# Nanobody design against an Hpt domain-containing protein

The target was an Hpt domain-containing protein from Paracoccaceae.

Target sequence: MIDWSRVNELKGEIGEDGFAEVVELFLDEVETAIARLSPDSPARKLETDMHFLKGSAWNLGFVEFGAVCHDVGRRAAEGAFQAGDLERLKDCYGESKAVFLGGIGGKGKTSAA

Starting nanobody, numbered sequentially along the chain rather than by an antibody scheme: QWQLVESGGGLVQAGGSLRLSCTASGFTVSDALMGWYRQTAGNEREWVALIFIGGSISYADSVKGRFTISRDNAKNTVYLQMNSLKPEDTAVYYCTAIGFDEEDGLTIYWGQGTPVTVSS

Here is the predicted structure of the unmutated complex.
């Protein structure tokens, strides 16, 4: 879900303060974009949004979410986009975000089955 | 294949201005996280400014109000406009690009650095 070896490499390369700023910018931009998604959007707008979300996601090691964005973008381009695709994308982001924030926080994790 | 070419560094008097440029090849600057870092001798590299894919910007407190990061997508170039320069701004300035390649994974690129000297 999250490529932790790549995330930790990024943190080491850009420093803790720079990494914290990158995370803050990522969360702000991605969540703003997700909030604007509509099942009624034209295919070209969906393709553009998915390209942005994919690029942003993969930059932060959100490998599964980025792959979902890639697939949804492809489906939009082929005229195969469905409203359920947005729910799948939002669910994947929510899970990925929870895993990511738990990992960078360094907190003792309480398992929720 | 990703390359970053920095320019615009040099010697300037305190209170002066410089504009640093970072021209990218092999990728589109709006598809990557772009930024500027600086380093003085014997110290860790310090972040200066970051511009995220959607255009959101953050500055280090020490440069806020004096430095401006910007992106020119037509020229595939990121700029750092440095105004009201102080001797404390003397450093080697590095451009960085952070992206993802499906074959190579998370990719972090640094320019070679462009030295900036601010004389009192």
């Amino acid at each position: 879900m999250i490529d932790w070896s790549r995330v930790n490499e990024l943190k080491g390369e850009i420093g803790e303060d720079g990494f914290a700023e990158v995370v803050e910018l990522f969360l702000d931009e991605v969540e703003t974009a997700i909030a604007r998604l509509s099942p009624d959007s034209p295919a070209r707008k969906l393709e553009t949004d998915m390209h942005f979300l994919k690029g942003s996601a993969w930059n932060l090691g959100f490998v599964e979410f980025g792959a979902v964005c890639h697939d949804v973008g492809r489906r939009a381009a082929e005229g195969a986009f469905q409203a359920g695709d947005l729910e799948r994308l939002k669910d994947c982001y929510g899970e990925s975000k929870a895993v990511f924030l738990g990992g960078i926080g360094g907190k003792g994790k309480t398992s929720a089955a | 294949q990703w390359q970053l070419v920095e320019s615009g560094g040099g010697l300037v008097q305190a209170g002066g201005s410089l504009r640093l440029s970072c021209t990218a090849s092999g990728f589109t600057v709006s598809d990557a996280l772009m930024g500027w870092y600086r380093q003085t001798a014997g110290n860790e590299r310090e972040w200066v400014a970051l511009i995220f894919i959607g255009g959101s910007i953050s500055y280090a407190d020490s440069v806020k109000g004096r430095f401006t990061i910007s992106r020119d997508n037509a020229k595939n170039t990121v700029y750092l406009q440095m105004n009201s320069l102080k001797p404390e701004d003397t450093a080697v300035y590095y451009c960085t690009a952070i992206g993802f390649d499906e074959e190579d994974g998370l990719t972090i690129y640094w320019g070679q650095g462009t030295p900036v000297t601010v004389s009192s």

All structures and outcomes described here were computed, not measured.

## CDR2 and its partners in CDR1 and CDR3

The first mutant was F52V/S56Y/F100S. In the binder's CDR2, F52 lay against target L25, F26, E29 and S56, while the binder's own S56 hydrogen-bonded to target E29 through side chain and backbone. In CDR3, F100 rested on target W58 and made a backbone hydrogen bond to N59. Predicted binding was reduced, leaving the starting design as the incumbent. V52 no longer reached target S56, Y56 traded the E29 bonds for one to target T32, and S100 still touched W58 and bonded to N59. Lost hydrophobic bulk or the lost E29 bonds could have been responsible.

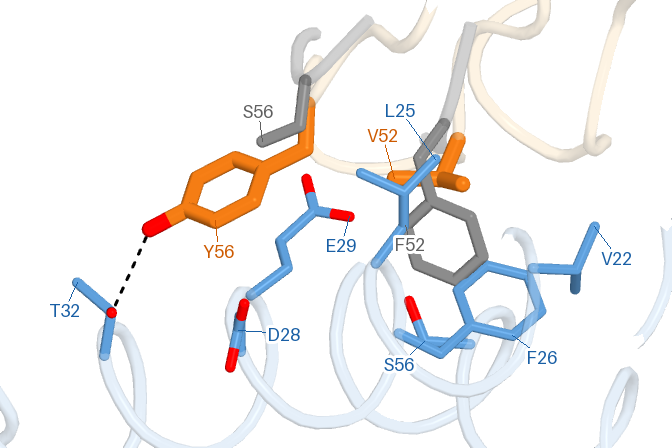
F52V and S56Y near target L25, F26, E29 and T32, with old side chains in gray, new ones in orange and target residues in blue. In every panel, a dashed line is a polar contact in that particular model; the description keeps to bonds found in a majority of the models.

F52L/I53L/I108D changed binder F52 again, along with I53, which touched target F52 and S56, and I108 in CDR3, which lay on target E9, L10 and E13. The modelled interaction got stronger, and this mutant became the incumbent. L52 kept its contacts with target L25, F26 and E29, and L53 settled against target F52 and G55. D108 formed a salt bridge with target R6, though close to the like charges of E9 and E13. Elsewhere, binder W47 and L50 gained contact with target I14. The leucines may have fitted the helical surface better, but no substitution could be credited alone.

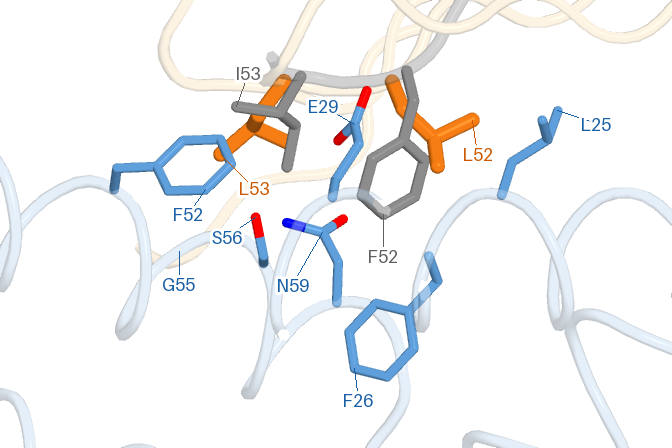
F52L and I53L with target L25, F26, E29, F52 and G55.

S58D replaced a CDR2 serine that touched and hydrogen-bonded to target E21. Predicted binding fell below the incumbent's. D58 lay against target E21 and L25, so repulsion between neighboring carboxylates was the likely cost.

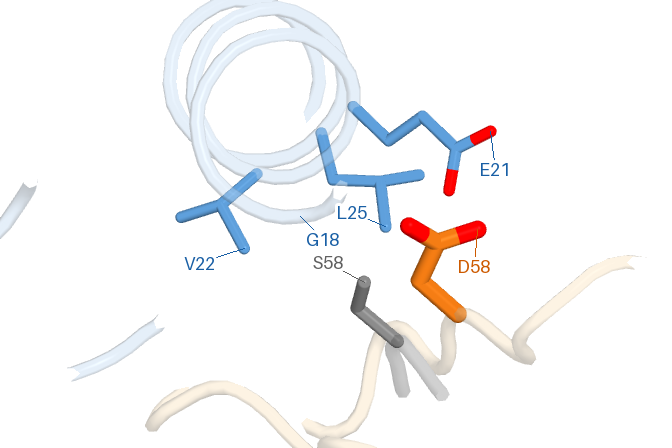
S58D with target G18, E21, V22 and L25.

S58A removed the hydroxyl with which the same serine bonded to target E21. This improved predicted binding and was carried forward. A58 still touched E21, and binder L106 gained contact with target W58. The serine's hydrogen bond may have been worth too little to repay stripping water from its hydroxyl, making a small nonpolar group the better fit.

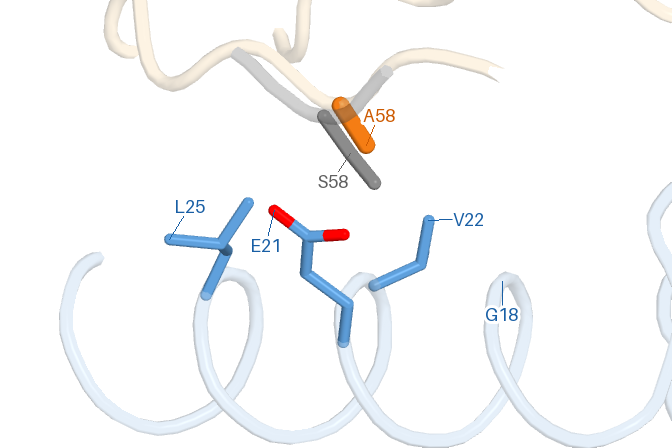
S58A with target G18, E21, V22 and L25.

D31L/L53I altered D31 in CDR1, which touched and hydrogen-bonded to target H51, and restored isoleucine where L53 met target F52 and G55. The modelled interaction weakened, and the pair was dropped. L31 touched H51 without the hydrogen bond, while I53 kept the leucine's partners. Either the missing bond or isoleucine's different branching might explain the result.

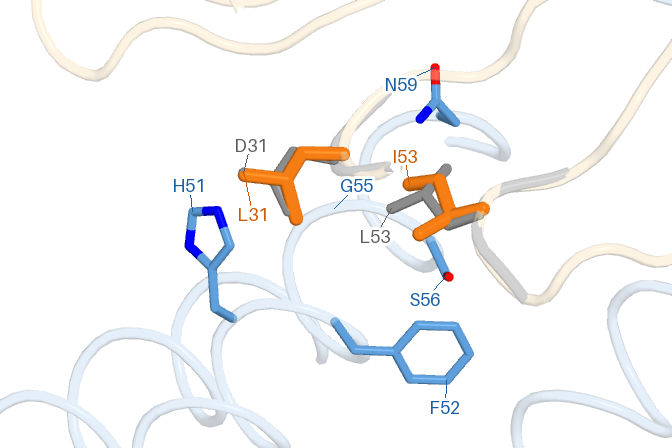
D31L and L53I with target H51, F52 and G55.

I57T changed a CDR2 residue that only grazed target E21 and L25. Predicted binding was essentially unchanged, and the incumbent stayed. T57 was just as peripheral, which probably explained the tolerance. Binder Y37 lost its hydrogen bond to target E13 at no evident cost.

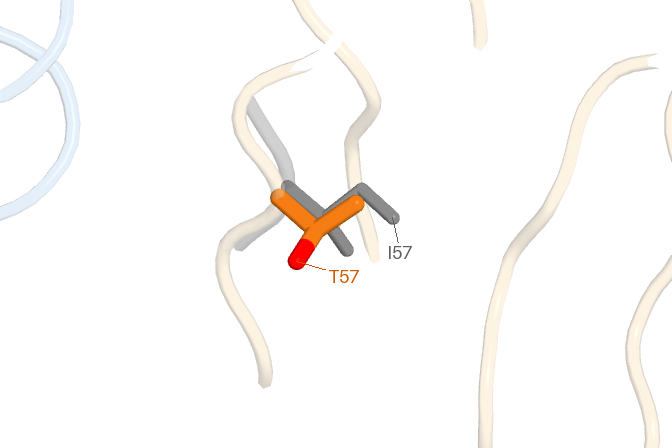
I57T, with no target residue close enough to be drawn.

L53N/G55H replaced the leucine lying on target F52 and G55, together with the binder's own G55, whose backbone bonded to target E29. The result was a weaker modelled interaction, and neither substitution was kept. N53 touched target F52 and S56 and hydrogen-bonded to N59, while H55 preserved the backbone bond. A polar contact may have been a poor exchange for leucine's packing, or the turn may have preferred glycine's flexibility.

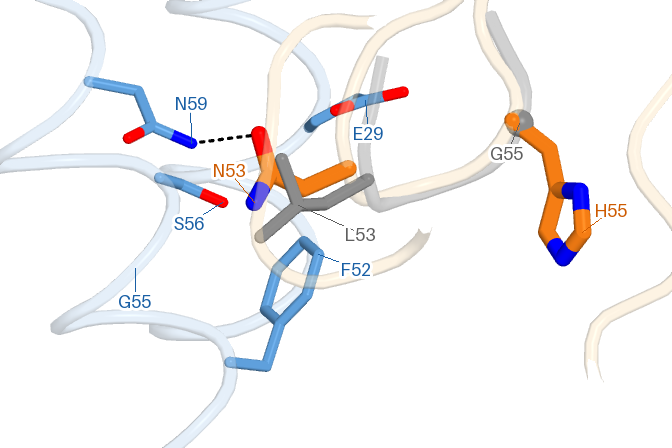
L53N and G55H with target E29, F52, S56 and N59.

In L50I/S56H, the outgoing L50 touched target I14, and the outgoing S56 lay against target L25 and E29, hydrogen-bonding to the latter. Predicted binding was reduced relative to the incumbent. I50 still met I14, and H56 kept the serine's contacts while adding a hydrogen bond to target D28. The contacts did not explain the loss.

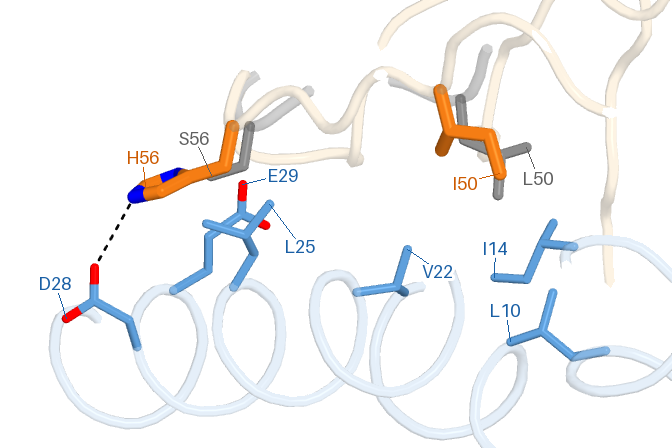
L50I and S56H with target I14, L25, D28 and E29.

## The helical face from target F26 to W58 and N59

L52H/F100V changed the binder leucine resting on target L25, F26 and E29, and the phenylalanine resting on target W58. The modelled interaction became far weaker. H52 kept the same neighbors, but V100 made no stable target contact, and binder W47 and L50 came away from target I14. Placing a polar ring on a largely hydrophobic patch and removing the tryptophan's aromatic partner could both have contributed.

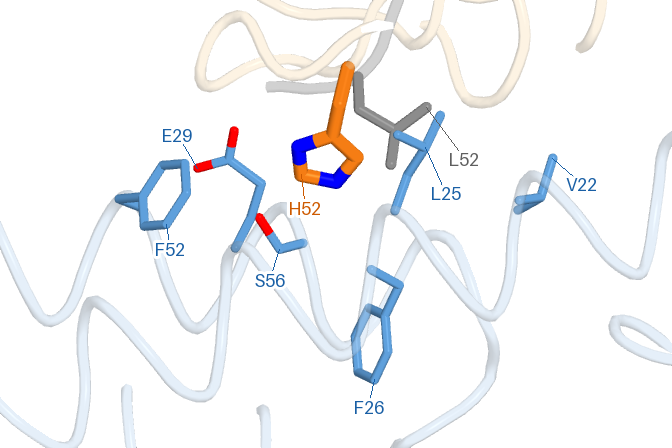
L52H with target L25, F26, E29 and F52.

L52V/I98E shortened that same leucine and replaced I98 in CDR3, which touched target R6 and N59 and bonded to N59 through its backbone. Predicted binding dropped sharply, and the incumbent was retained. The mutant could not be placed reliably on the target, so there were no new contacts to interpret. Poorer packing at 52 and a partly buried charge at 98 were only possible explanations.

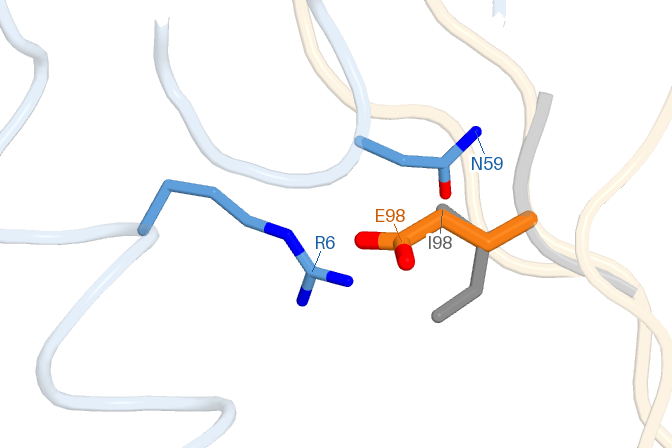
I98E laid onto the earlier design's pose, with target R6 and N59.

I98S/T107V put serine in place of the isoleucine that touched target R6 and N59, and valine in place of a CDR3 threonine with no persistent contact. The modelled interaction strengthened, and both substitutions entered the incumbent. S98 kept only the backbone bond to N59, V107 stayed off the target, and the intermittent salt bridge between binder D108 and target R6 reappeared. A small, neutral residue at 98 may have left R6 more room, although valine could instead have helped by shaping the loop.

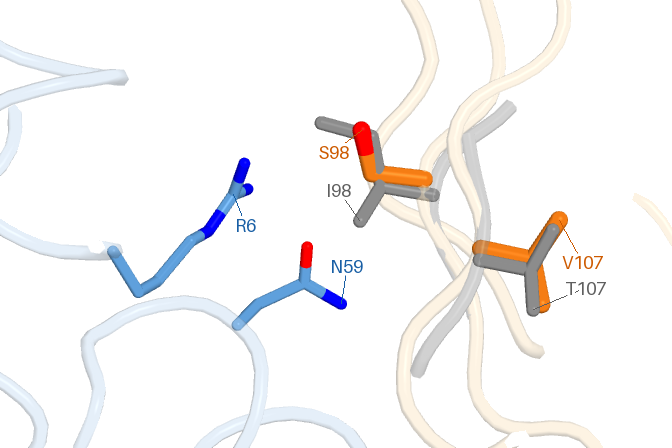
I98S and T107V with target R6 and N59.

I57T was tried again on this new incumbent, where I57 still only brushed target E21 and L25. Predicted binding held about level, and isoleucine was retained. Threonine made the same glancing approach, again suggesting that this side chain contributed little.

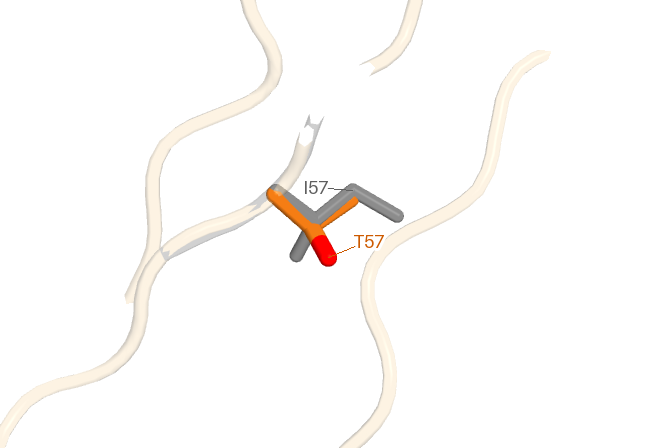
I57T, without any target residue near enough to show.

L33G removed a CDR1 side chain that leaned on target N59. The mutant had a weaker modelled interaction and was set aside. G33 scarcely reached N59, binder L106 lost contact with that residue as L53 gained it, and binder L50 shifted from target I14 to V22. L33 probably filled space that supported the surrounding packing, though glycine may also have loosened the loop.

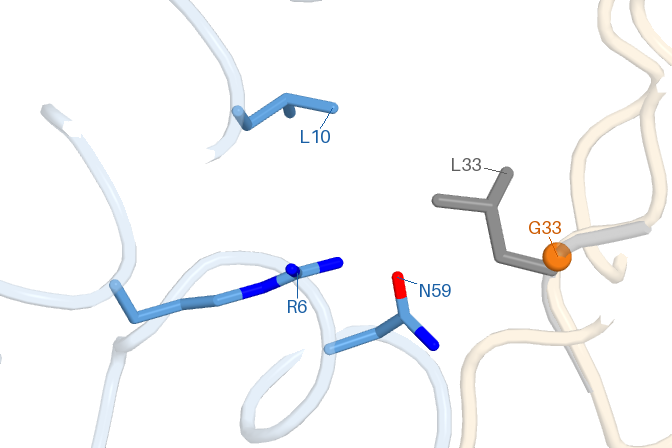
L33G with target R6, L10 and N59.

G99Q added a side chain at a CDR3 position with no consistent target contact. It made no appreciable difference to predicted binding and was not adopted. Q99 just brushed target N59, and binder E102 gained a hydrogen bond to target H70, apparently with little net benefit.

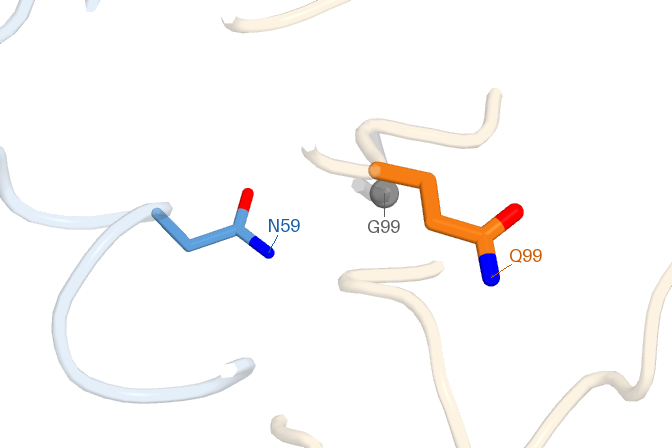
G99Q with target N59.

G99I replaced the same noncontacting glycine with isoleucine. Predicted binding improved, making this mutant the incumbent. I99 had no lasting target contact either, so the contacts offered no explanation. A β-branched side chain might have restrained CDR3 in a useful shape more effectively than glycine or glutamine.

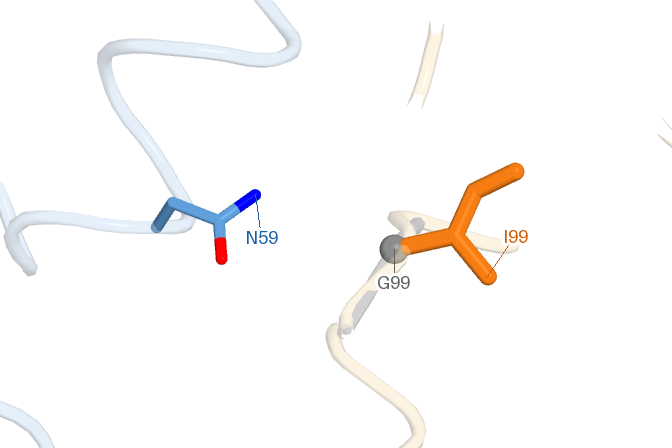
G99I with target N59.

L33E/L53N/F100L involved every CDR. Binder L33 touched target F26 and N59, L53 touched target F52 and G55, and F100 lay against target K54 and W58. The modelled interaction was much weaker than the incumbent's, and no dependable bound arrangement emerged. Adding charge and polarity at packing positions while removing an aromatic ring plausibly disrupted the hydrophobic center, but the individual effects could not be separated.

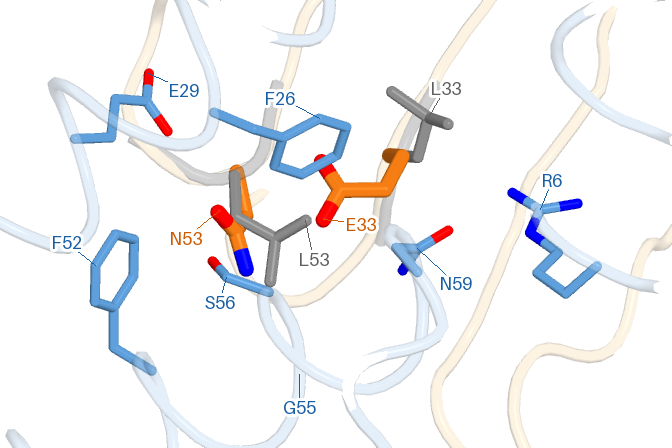
L33E and L53N laid onto the earlier design's pose, with target F26, F52, G55 and N59.

## The charged rim and the patch around target I14

D108N neutralized a binder aspartate that sat near the like charges of target E9 and E13. Predicted binding stayed about the same, so D108 remained. N108 hydrogen-bonded to E9, while binder L106 lost contact with target W58. Any relief from repulsion may have been offset by that loss or by giving up the occasional salt bridge to target R6.

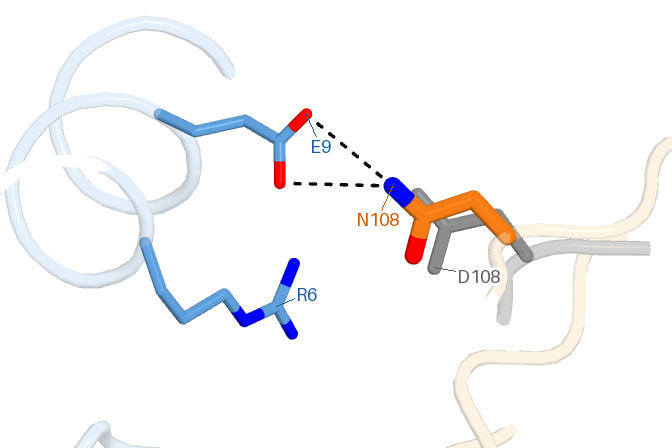
D108N with target R6 and E9.

E102D shortened a CDR3 glutamate that touched and hydrogen-bonded to target H70. The modelled interaction was neither clearly stronger nor weaker, and the incumbent stood. D102 formed a salt bridge with target K54 instead, apparently exchanging one polar contact for another of similar value.

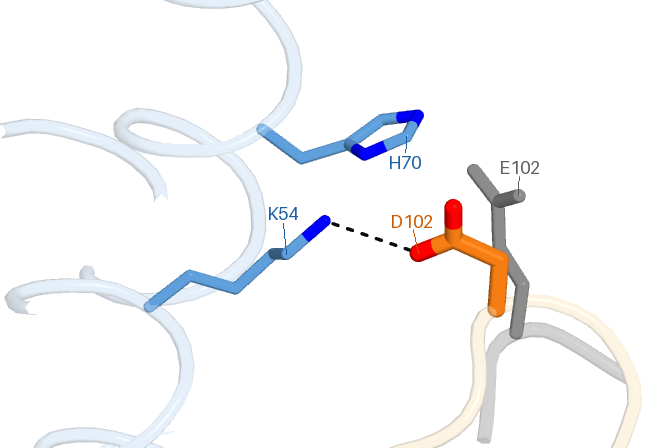
E102D with target K54 and H70.

L50M introduced a longer, more flexible side chain where the binder's leucine touched target I14. Predicted binding was effectively unchanged, and leucine was kept. M50 reached target L10 as well as I14, but the cost of ordering methionine may have cancelled the extra packing.

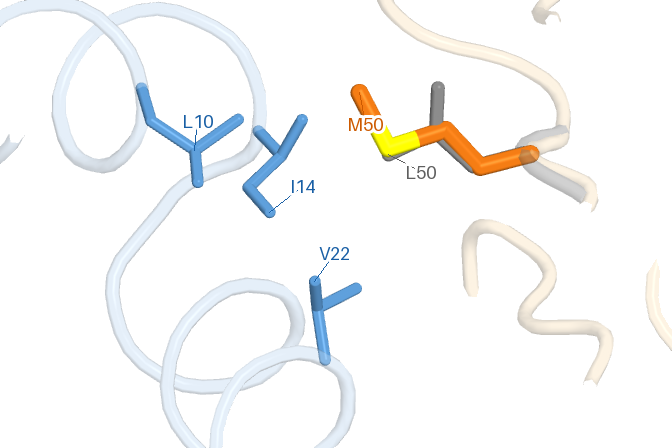
L50M with target L10, I14 and V22.

## The interface as a whole

The best design overall carried F52L/I53L/S58A/I98S/G99I/T107V/I108D. Its predicted binding was greatly improved over the starting nanobody's, and its interface was modelled with confidence.

Final sequence: QWQLVESGGGLVQAGGSLRLSCTASGFTVSDALMGWYRQTAGNEREWVALILLGGSIAYADSVKGRFTISRDNAKNTVYLQMNSLKPEDTAVYYCTASIFDEEDGLVDYWGQGTPVTVSS

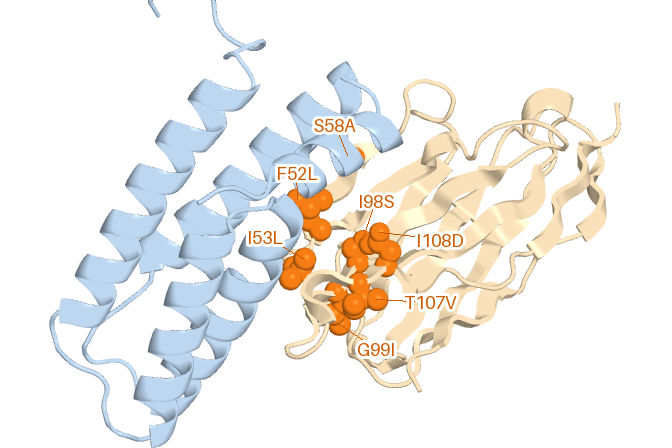
The whole final complex, with the target in pale blue, the binder in pale orange and the side chains that differ from the start as orange spheres.

The predictions favored a hydrophobic center, with binder L52 on target L25 and F26, L53 on target F52 and G55, L33 on target F26 and N59, and the aromatic F100 on target K54 and W58. Only L33 was changed alone, so the evidence for the others came from combined substitutions. Binder W47 and L50 covered target I14, with methionine also tolerated at 50. Binder L106 lay on target R6, W58 and N59 but, like W47, was never varied.

Around that center, the favored design held target E29 with the backbone of binder G54, G55 and S56 and the serine's hydroxyl. Further hydrogen bonds joined binder D31 to target H51, Y37 to target E13, and the S98 backbone to target N59. The clearest individual gains in predicted binding came from a small, nonpolar alanine at binder 58 and from isoleucine at 99, even though the latter stayed off the target. Binder positions 57, 102 and 108 tolerated threonine, aspartate and asparagine, respectively.

The predictions argued against an acid at binder 58, beside target E21, and against removing the side chain at 33. With less certainty, since these changes came in combinations, they disfavored acids at binder 33 or 98, valine or histidine at 52, asparagine at 53, bulky rings at 55 or 56, and smaller, nonaromatic residues at 100. Overall, they favored preserving the central packing and the compact CDR2 turn over adding hydrogen bonds at their expense.